Editing a nanobody against Acropora G-protein-signaling modulator 2-like

The target is G-protein-signaling modulator 2-like from Acropora, possibly a single domain of it: MDDQKFISHGRDFYLLDDFKKAIEYQEKQLKTAIEIGDRDGEGKAYGNLGNAYHSLGEYRKATEYFEKALKTAMEIGDRRGEGEAYGNLGNVNDSLGDSQKAIEYHEKHLKIAIEVGNFDGEGKPMETSVMLTNQLVTIGKPMSIMKKR

The starting nanobody, numbered sequentially along its chain, is: QVQLVESGGGLVQAGDSLRLSCAASGRTSSLHVDGWFRQALGKEREFVAVISWTGDVTYYTDSVKGRFTISRDNAKNTVYLQMNSLKPEDTAVYYCARALYSSLSVGNVFKYFDYWGQGTQVTVSS

Co-folded model of the target and the binder:
């Protein structure tokens, strides 16, 4: 029964249990964040709940949570969180087959990804460049470039 | 799987214009972003321009703003770089590149370009 039940459902059972546990954990984190006024933690919990439901194939539920994550990020000025929410909304609309909405969200994601990339004067992301104007740091170079801005 | 092929490079004089083309084949059904990068002899590859799937979002490195224009024709699966008022410092091998939207991340967008062309040489004499 034990191993046979896992084998007959295989990865689906493991994935279901893992996502259910992730949802329970994130619901606790959400309740705590709301109770103590941690708006950043609230937004992260919404995003994580959206990801869990997306993985379960519950795309409409995932969309609701990603929209809450987006709204929270916008309210607190979390530009990175806003970009992540748009990317997630793009991905879930890809899963729903709504290409029009997926394009709209992905384009907003791209715009924010460029904005927060913190490019130097040569168009390189400042996160990968210390005080240099070169491209993305290669394996043989220090990765401390973006920390000063 | 996608194959990208650049064309339109050559030798020109300072102040001249060139138009680069990037033809894609073997297309994917996934939505994507296209960009141009360049590498001068002895230097690291650097970002030049990027364009979104719709063409509505574009971004340019500072040294080419106002001189270069990126555009796309999705019916031809082709991306263009119009290079005006060329300078000797624009001399480089120019590469087109493609990233899937699903692979992008906030912050370092250029880290996620997975598909690259072979490059086309642009040489601008003084």
């Amino acid at each position: 029964m034990d191993d046979q039940k896992f084998i007959s459902h295989g990865r689906d059972f493991y994935l279901l249990d893992d996502f259910k546990k992730a949802i329970e954990y994130q619901e606790k984190q959400l309740k705590t964040a709301i109770e103590i006024g941690d708006r950043d933690g609230e937004g992260k919990a919404y995003g994580n709940l959206g990801n869990a439901y997306h993985s379960l194939g519950e795309y409409r539920k995932a969309t609701e949570y990603f929209e809450k994550a987006l709204k929270t990020a916008m309210e607190i000025g979390d530009r990175r969180g806003e970009g992540e929410a748009y990317g997630n909304l793009g991905n879930v609309n890809d899963s729903l087959g709504d290409s029009q909405k997926a394009i709209e969200y992905h384009e907003k994601h791209l715009k924010i990804a460029i904005e927060v990339g913190n490019f130097d004067g040569e168009g390189k992301p400042m996160e990968t460049s210390v005080m240099l104007t070169n491209q993305l740091v290669t394996i043989g170079k220090p990765m401390s470039i973006m920390k000063k801005r | 799987q996608v194959q990208l092929v650049e064309s339109g490079g050559g030798l020109v004089q300072a102040g001249d214009s060139l138009r680069l083309s990037c033809a894609a084949s073997g297309r994917t059904s996934s939505l994507h972003v296209d960009g141009w990068f360049r590498q001068a002899l002895g230097k690291e590859r650097e970002f030049v321009a990027v364009i979104s799937w719709t063409g509505d979002v574009t971004y340019y490195t500072d040294s080419v703003k106002g001189r270069f224009t990126i555009s796309r024709d999705n019916a031809k699966n082709t991306v263009y770089l119009q290079m005006n008022s060329l300078k000797p410092e624009d001399t480089a091998v120019y590469y087109c590149a493609r990233a899937l939207y699903s692979s992008l991340s906030v912050g370092n967008v250029f880290k996620y370009f997975d598909y690259w062309g072979q490059g086309t040489q642009v040489t601008v004499s003084s």

All structures and binding outcomes here are computed predictions, not laboratory measurements.

Should we expect Ala99Ile, at a binder CDR3 position with no steady target contact, to leave binding intact or change it? The prediction changes for the worse, so the starting design remains the parent sequence, the one on which edits are made. Isoleucine makes no steady contact either, but the pose shifts, and binder Leu31 and Trp53 lose their packing on target Ile103. The larger side chain probably acts indirectly.

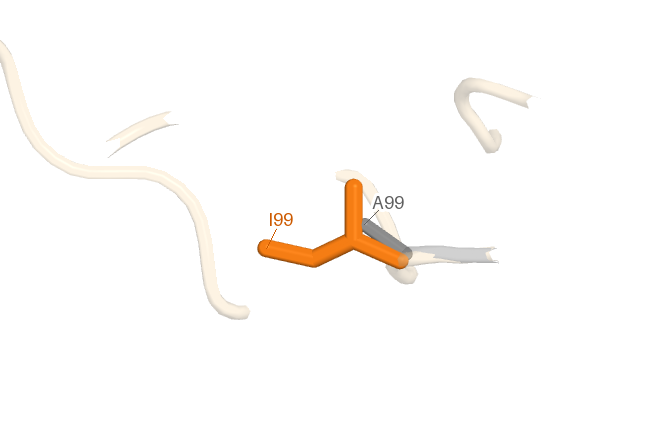
Ala99Ile is shown with the old side chain gray and the new one orange; target residues, blue in close-ups, are too distant to appear. The close-ups each come from a single predicted structure, whose polar contacts are dashed; the description keeps to bonds found in a majority of the models.

Binder Asp34 in CDR1 has no steady contact, while in CDR2 Trp53 packs against target Ile103 and makes a backbone hydrogen bond with target Glu107, which binder Asp56 grazes. Following Asp34Asn/Trp53Leu/Asp56Gly, how does the binder compare with the parent sequence? It is predicted to bind better, and all three edits carry forward. Leu53 still rests on target Ile103, while Asn34 and Gly56 make no lasting contact. Removing negative charge near target Glu107 may help, but no edit can be credited alone.

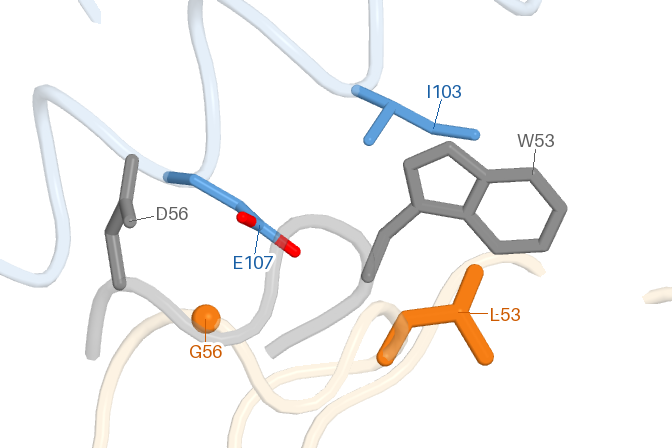
Trp53Leu and Asp56Gly are shown with target Ile103 and Glu107.

Binder Leu31 rests on target Ile103, binder Ser52 and Tyr101 both hydrogen-bond to target Glu107, and the tyrosine also lies against target His106. Does Leu31His/Ser52His/Tyr101Ser improve complementarity? No, predicted binding is far worse, and the edits are dropped. No reliable pose emerges, so we can only infer that disturbing three contacts along one target helix is too much.

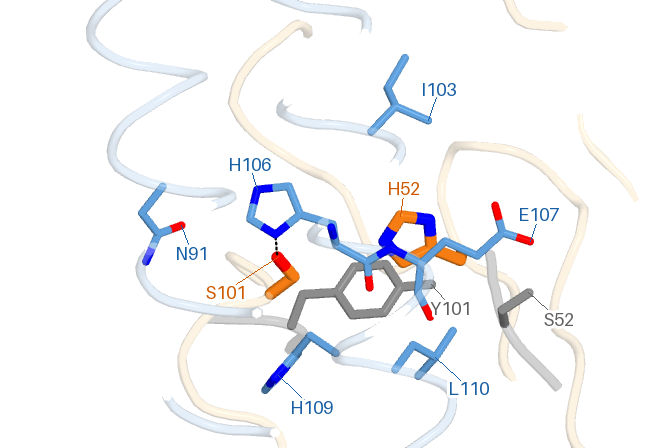
Tyr101Ser and Ser52His are shown with target residues including Ile103, His106, Glu107 and Leu110.

In which direction does Leu31Tyr/Asn108Arg push binding, given that the leucine sits on target Ile103 and the asparagine only brushes target Asn118? Predicted binding stays about level, and the parent sequence is kept. Tyr31 reaches target Ile103, His106 and Glu107, hydrogen-bonding to the last, while Arg108 finds no steady partner. Binder Tyr101 trades its bond to target Glu107 for bonds to target His106 and His109, so contacts seem to be rearranged without net benefit.

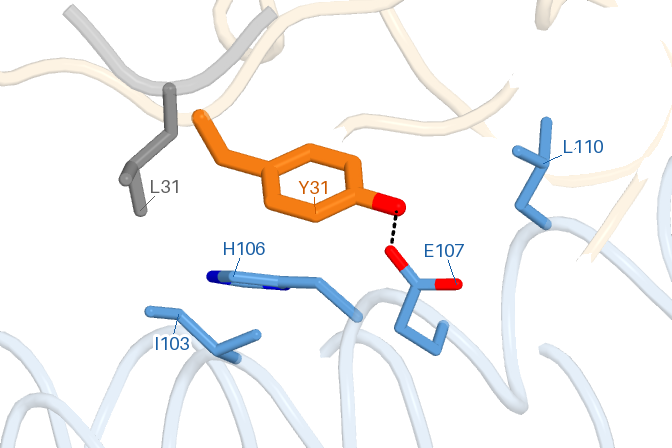
Leu31Tyr is shown with target Ile103, His106, Glu107 and Leu110.

Binder Phe110 in CDR3 lies against target Phe119. What is the expected affinity change for Phe110Pro? A decrease, so phenylalanine stays. Proline has no steady target contact, and binder Tyr101 loses its bond to target Glu107, although binder Val50 now meets target Phe119. Losing the aromatic surface is a likely cost, and proline may also constrain the loop.

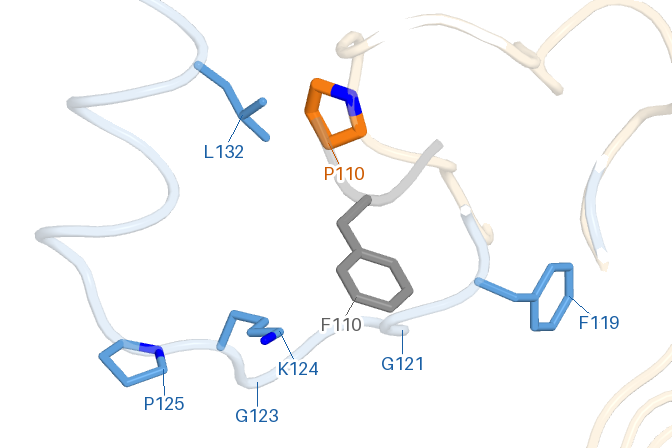
Phe110Pro is shown with target residues including Phe119, Gly123 and Lys124.

What's the verdict on Leu31Phe, which replaces the CDR1 leucine resting on target Ile103? Unfavourable, with weaker predicted binding, so leucine stays. In a shifted pose, the ring touches target Asp94, Ser99, Ala102, Ile103 and His106. These contacts do not explain the loss, but they show that touching more of the target need not improve a design.

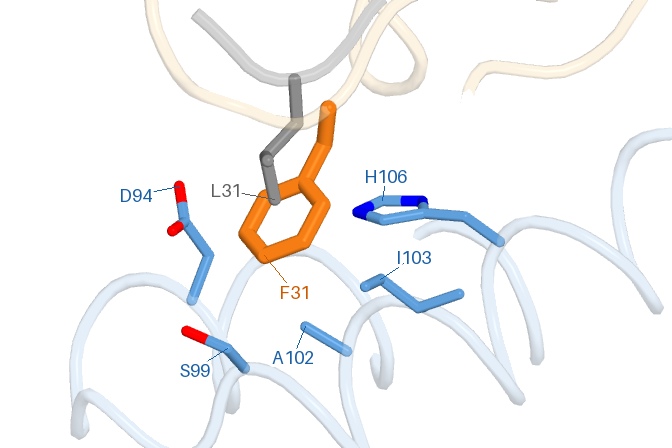
Leu31Phe is shown with target Asp94, Ser99, Ala102, Ile103 and His106.

Binder Tyr59 in CDR2 packs against target Ile114 and Phe119. Should we expect Tyr59Trp to leave binding intact or change it? Modelled binding is left essentially intact, and the parent sequence stands. Tryptophan keeps the contact with target Ile114 but loses Phe119, suggesting that either ring can cover the isoleucine.

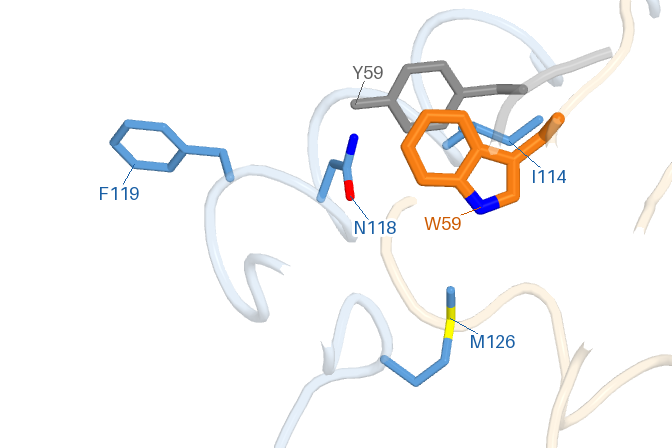
Tyr59Trp is shown with target Ile114, Asn118, Phe119 and Met126.

Binder Thr54 packs against target Glu107 and makes both side-chain and backbone hydrogen bonds with it, while binder Gly107 skims target Asn118. Following Thr54Glu/Gly107Thr, how does the binder compare with the parent sequence? It is predicted to bind worse, and neither edit is kept. Glu54 retains the backbone bond but loses the other, placing a negative charge beside target Glu107. Repulsion is a plausible cause, though binder Thr107, now against target Met131, may contribute.

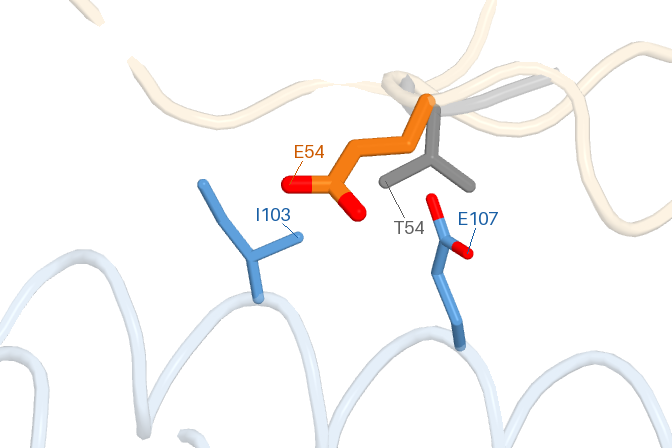
Thr54Glu is shown with target Ile103 and Glu107.

Binder Thr54 and Tyr101 both bond to target Glu107, the tyrosine also meets target His106, and binder Phe110 lies on target Phe119. Does Thr54Asp/Tyr101Gln/Phe110Arg improve the fit? No, computed binding worsens greatly, and the parent sequence stands. The variant cannot be placed with confidence. An acid facing an acid and the loss of two aromatic rings could each do harm.

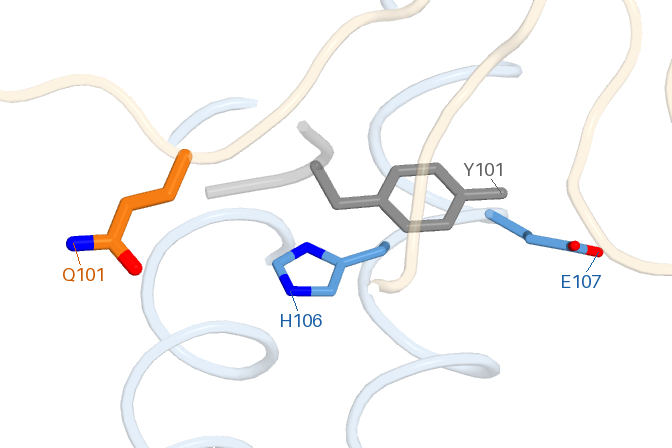
Tyr101Gln is laid onto the parent sequence's pose beside target His106 and Glu107.

Neither Ala99 nor Leu100 in the binder's CDR3 touches the target steadily. In which direction does Ala99Ile/Leu100Asp push binding? Upward, in the prediction, and this becomes the parent sequence. The new residues also lack steady contacts, but the pose shifts: binder Val57 meets target Glu107, binder Tyr59 hydrogen-bonds to target Asn118, and binder Leu104 reaches target His109. Binder Tyr101 gives up its bond to target Glu107. The effect is probably one of loop shape. Since Ala99Ile alone hurt the starting design, either Asp100 or the edits adopted in between may make the difference.

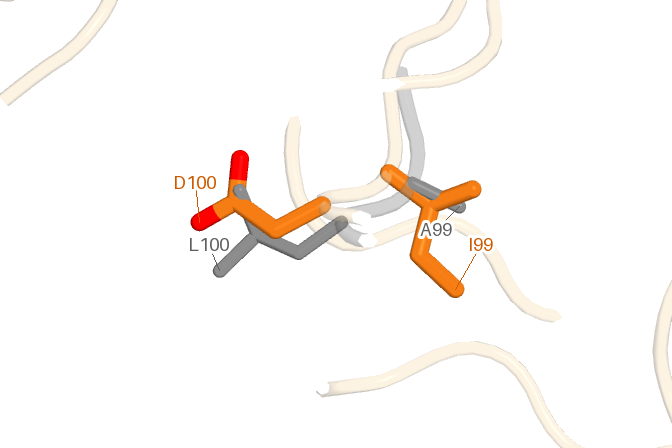
Ala99Ile and Leu100Asp are shown with no target residue near enough to draw.

Binder Gly56 now grazes target Glu107, binder Tyr101 rests on target His106, and binder Ser102 brushes target Asn91. What is the expected affinity change for Gly56Ser/Tyr101Phe/Ser102Lys? None to speak of, so the edits are set aside. Ser56 gains a hydrogen bond to target Glu107, Phe101 stays on target His106, and Lys102 remains peripheral. The ring at binder position 101 may matter more than its hydroxyl, though offsetting effects are possible.

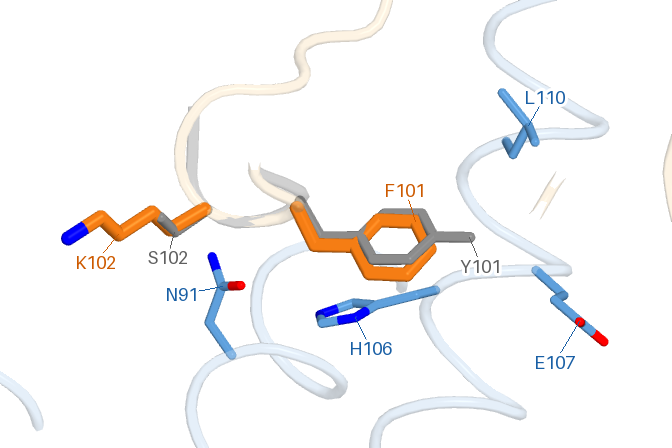
Tyr101Phe and Ser102Lys are shown with target Asn91, His106, Glu107 and Leu110.

Binder Val33 in CDR1 packs against target Leu110. What's the verdict on Val33Ala? Favourable: predicted binding improves, and the edit joins the parent sequence. Alanine hardly reaches the leucine, and binder Leu31 and Val57 shed some contacts. However, binder framework residue Asp62 gains a salt bridge with target Lys124, and binder Phe110 meets target Gly123. The smaller side chain may let the nanobody settle differently.

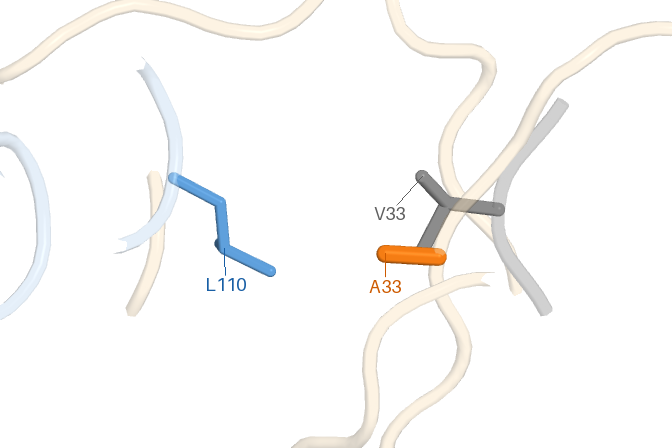
Val33Ala is shown with target Leu110.

Binder Ser52 hydrogen-bonds to target Glu107, binder Val57 sits on target Leu110, and binder Tyr112 just reaches target Lys147. Should we expect Ser52Gly/Val57Phe/Tyr112Thr to leave binding intact or change it? The prediction changes greatly for the worse, and the edits are discarded. Gly52 loses the hydrogen bond, Phe57 spreads over target Leu110, Lys111 and Ile114, and Thr112 has no steady contact. Binder Tyr59 also lets go of target Asn118. The missing serine hydroxyl and the added bulk are both suspects.

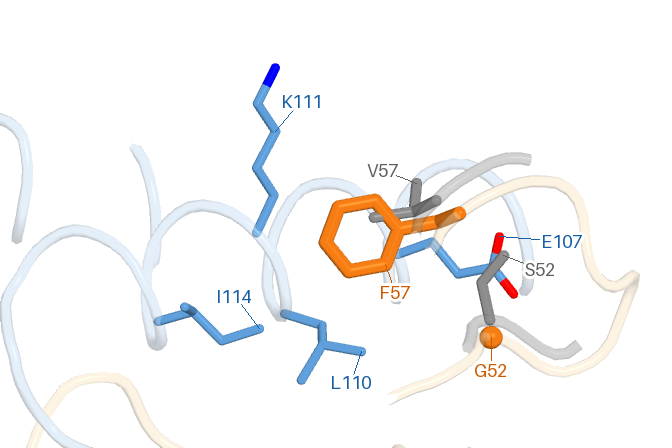
Val57Phe and Ser52Gly are shown with target Glu107, Leu110, Lys111 and Ile114.

Following Thr54Asp alone, which replaces the threonine doubly bonded to target Glu107, how does the binder compare with the parent sequence? It is predicted to bind worse, so threonine stays. Aspartate keeps only the backbone bond and brings its charge close to the target's glutamate. This echoes the Thr54Glu variant and supports the inference that this spot suits a hydrogen-bond donor and repels an acid.

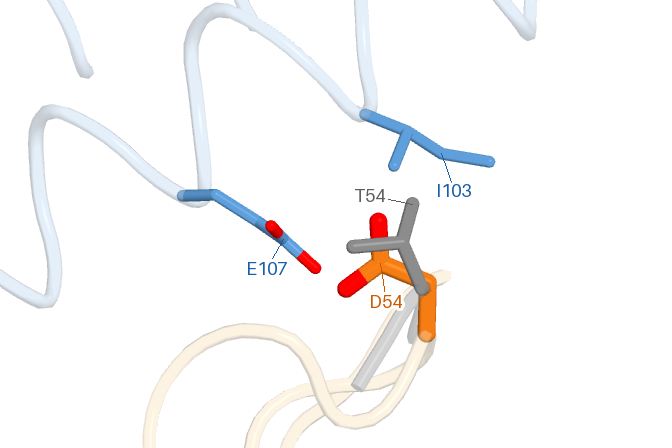
Thr54Asp is shown with target Ile103 and Glu107.

Binder Ser30 in CDR1 has no lasting target contact. Does Ser30Gly improve complementarity? No, predicted binding is about unchanged, and the edit is not kept. Glycine makes no steady contact either. In the shifted pose, binder Tyr101 regains its bond to target Glu107 while binder Asp62 loses its salt bridge, so gains and losses may cancel.

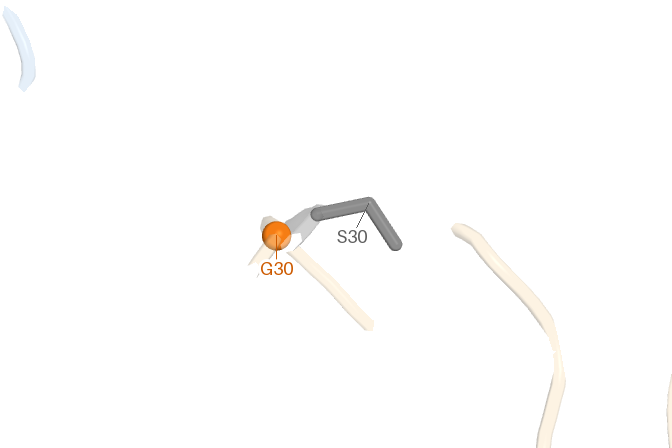
Ser30Gly is shown with no target residue near enough to draw.

The best design carries Val33Ala/Asp34Asn/Trp53Leu/Asp56Gly/Ala99Ile/Leu100Asp. It has a confidently modelled interface and is predicted to bind far better than the start. Its sequence is: QVQLVESGGGLVQAGDSLRLSCAASGRTSSLHANGWFRQALGKEREFVAVISLTGGVTYYTDSVKGRFTISRDNAKNTVYLQMNSLKPEDTAVYYCARIDYSSLSVGNVFKYFDYWGQGTQVTVSS

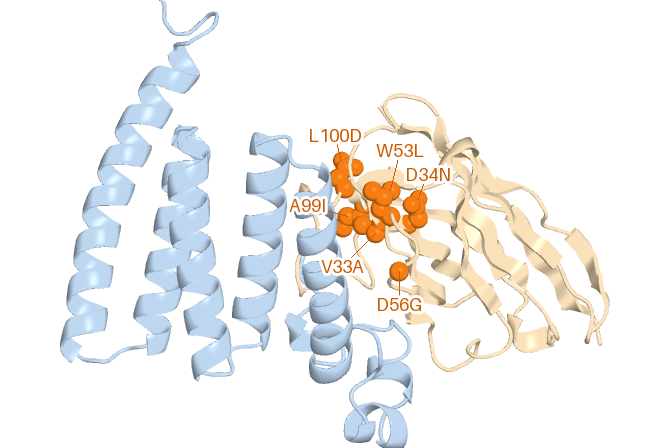
The final complex is shown with the target pale blue, the binder pale orange and the side chains changed from the start as orange spheres.

The predictions favor a binder that offers target Glu107 small hydrogen-bond donors, Ser52 and Thr54, and covers the nearby helix surface with modest hydrophobic groups: Leu31 and Leu53 on target Ile103, and Val57 and Leu104 on target Leu110. They favor aromatic rings at binder position 101 against target His106, at 59 against target Ile114 and Asn118, and at 110 against the target stretch from Ile114 to Gly123. Binder Val106 and Val109 complete the patch around target Ala113, though neither is varied here.

The predictions also prefer alanine to valine at binder position 33, and suggest that residues outside the contact surface, such as 99 and 100, can alter the pose. They disfavor an acid at binder position 54, phenylalanine at 31, proline at 110, and combinations that strip away several established contacts at once.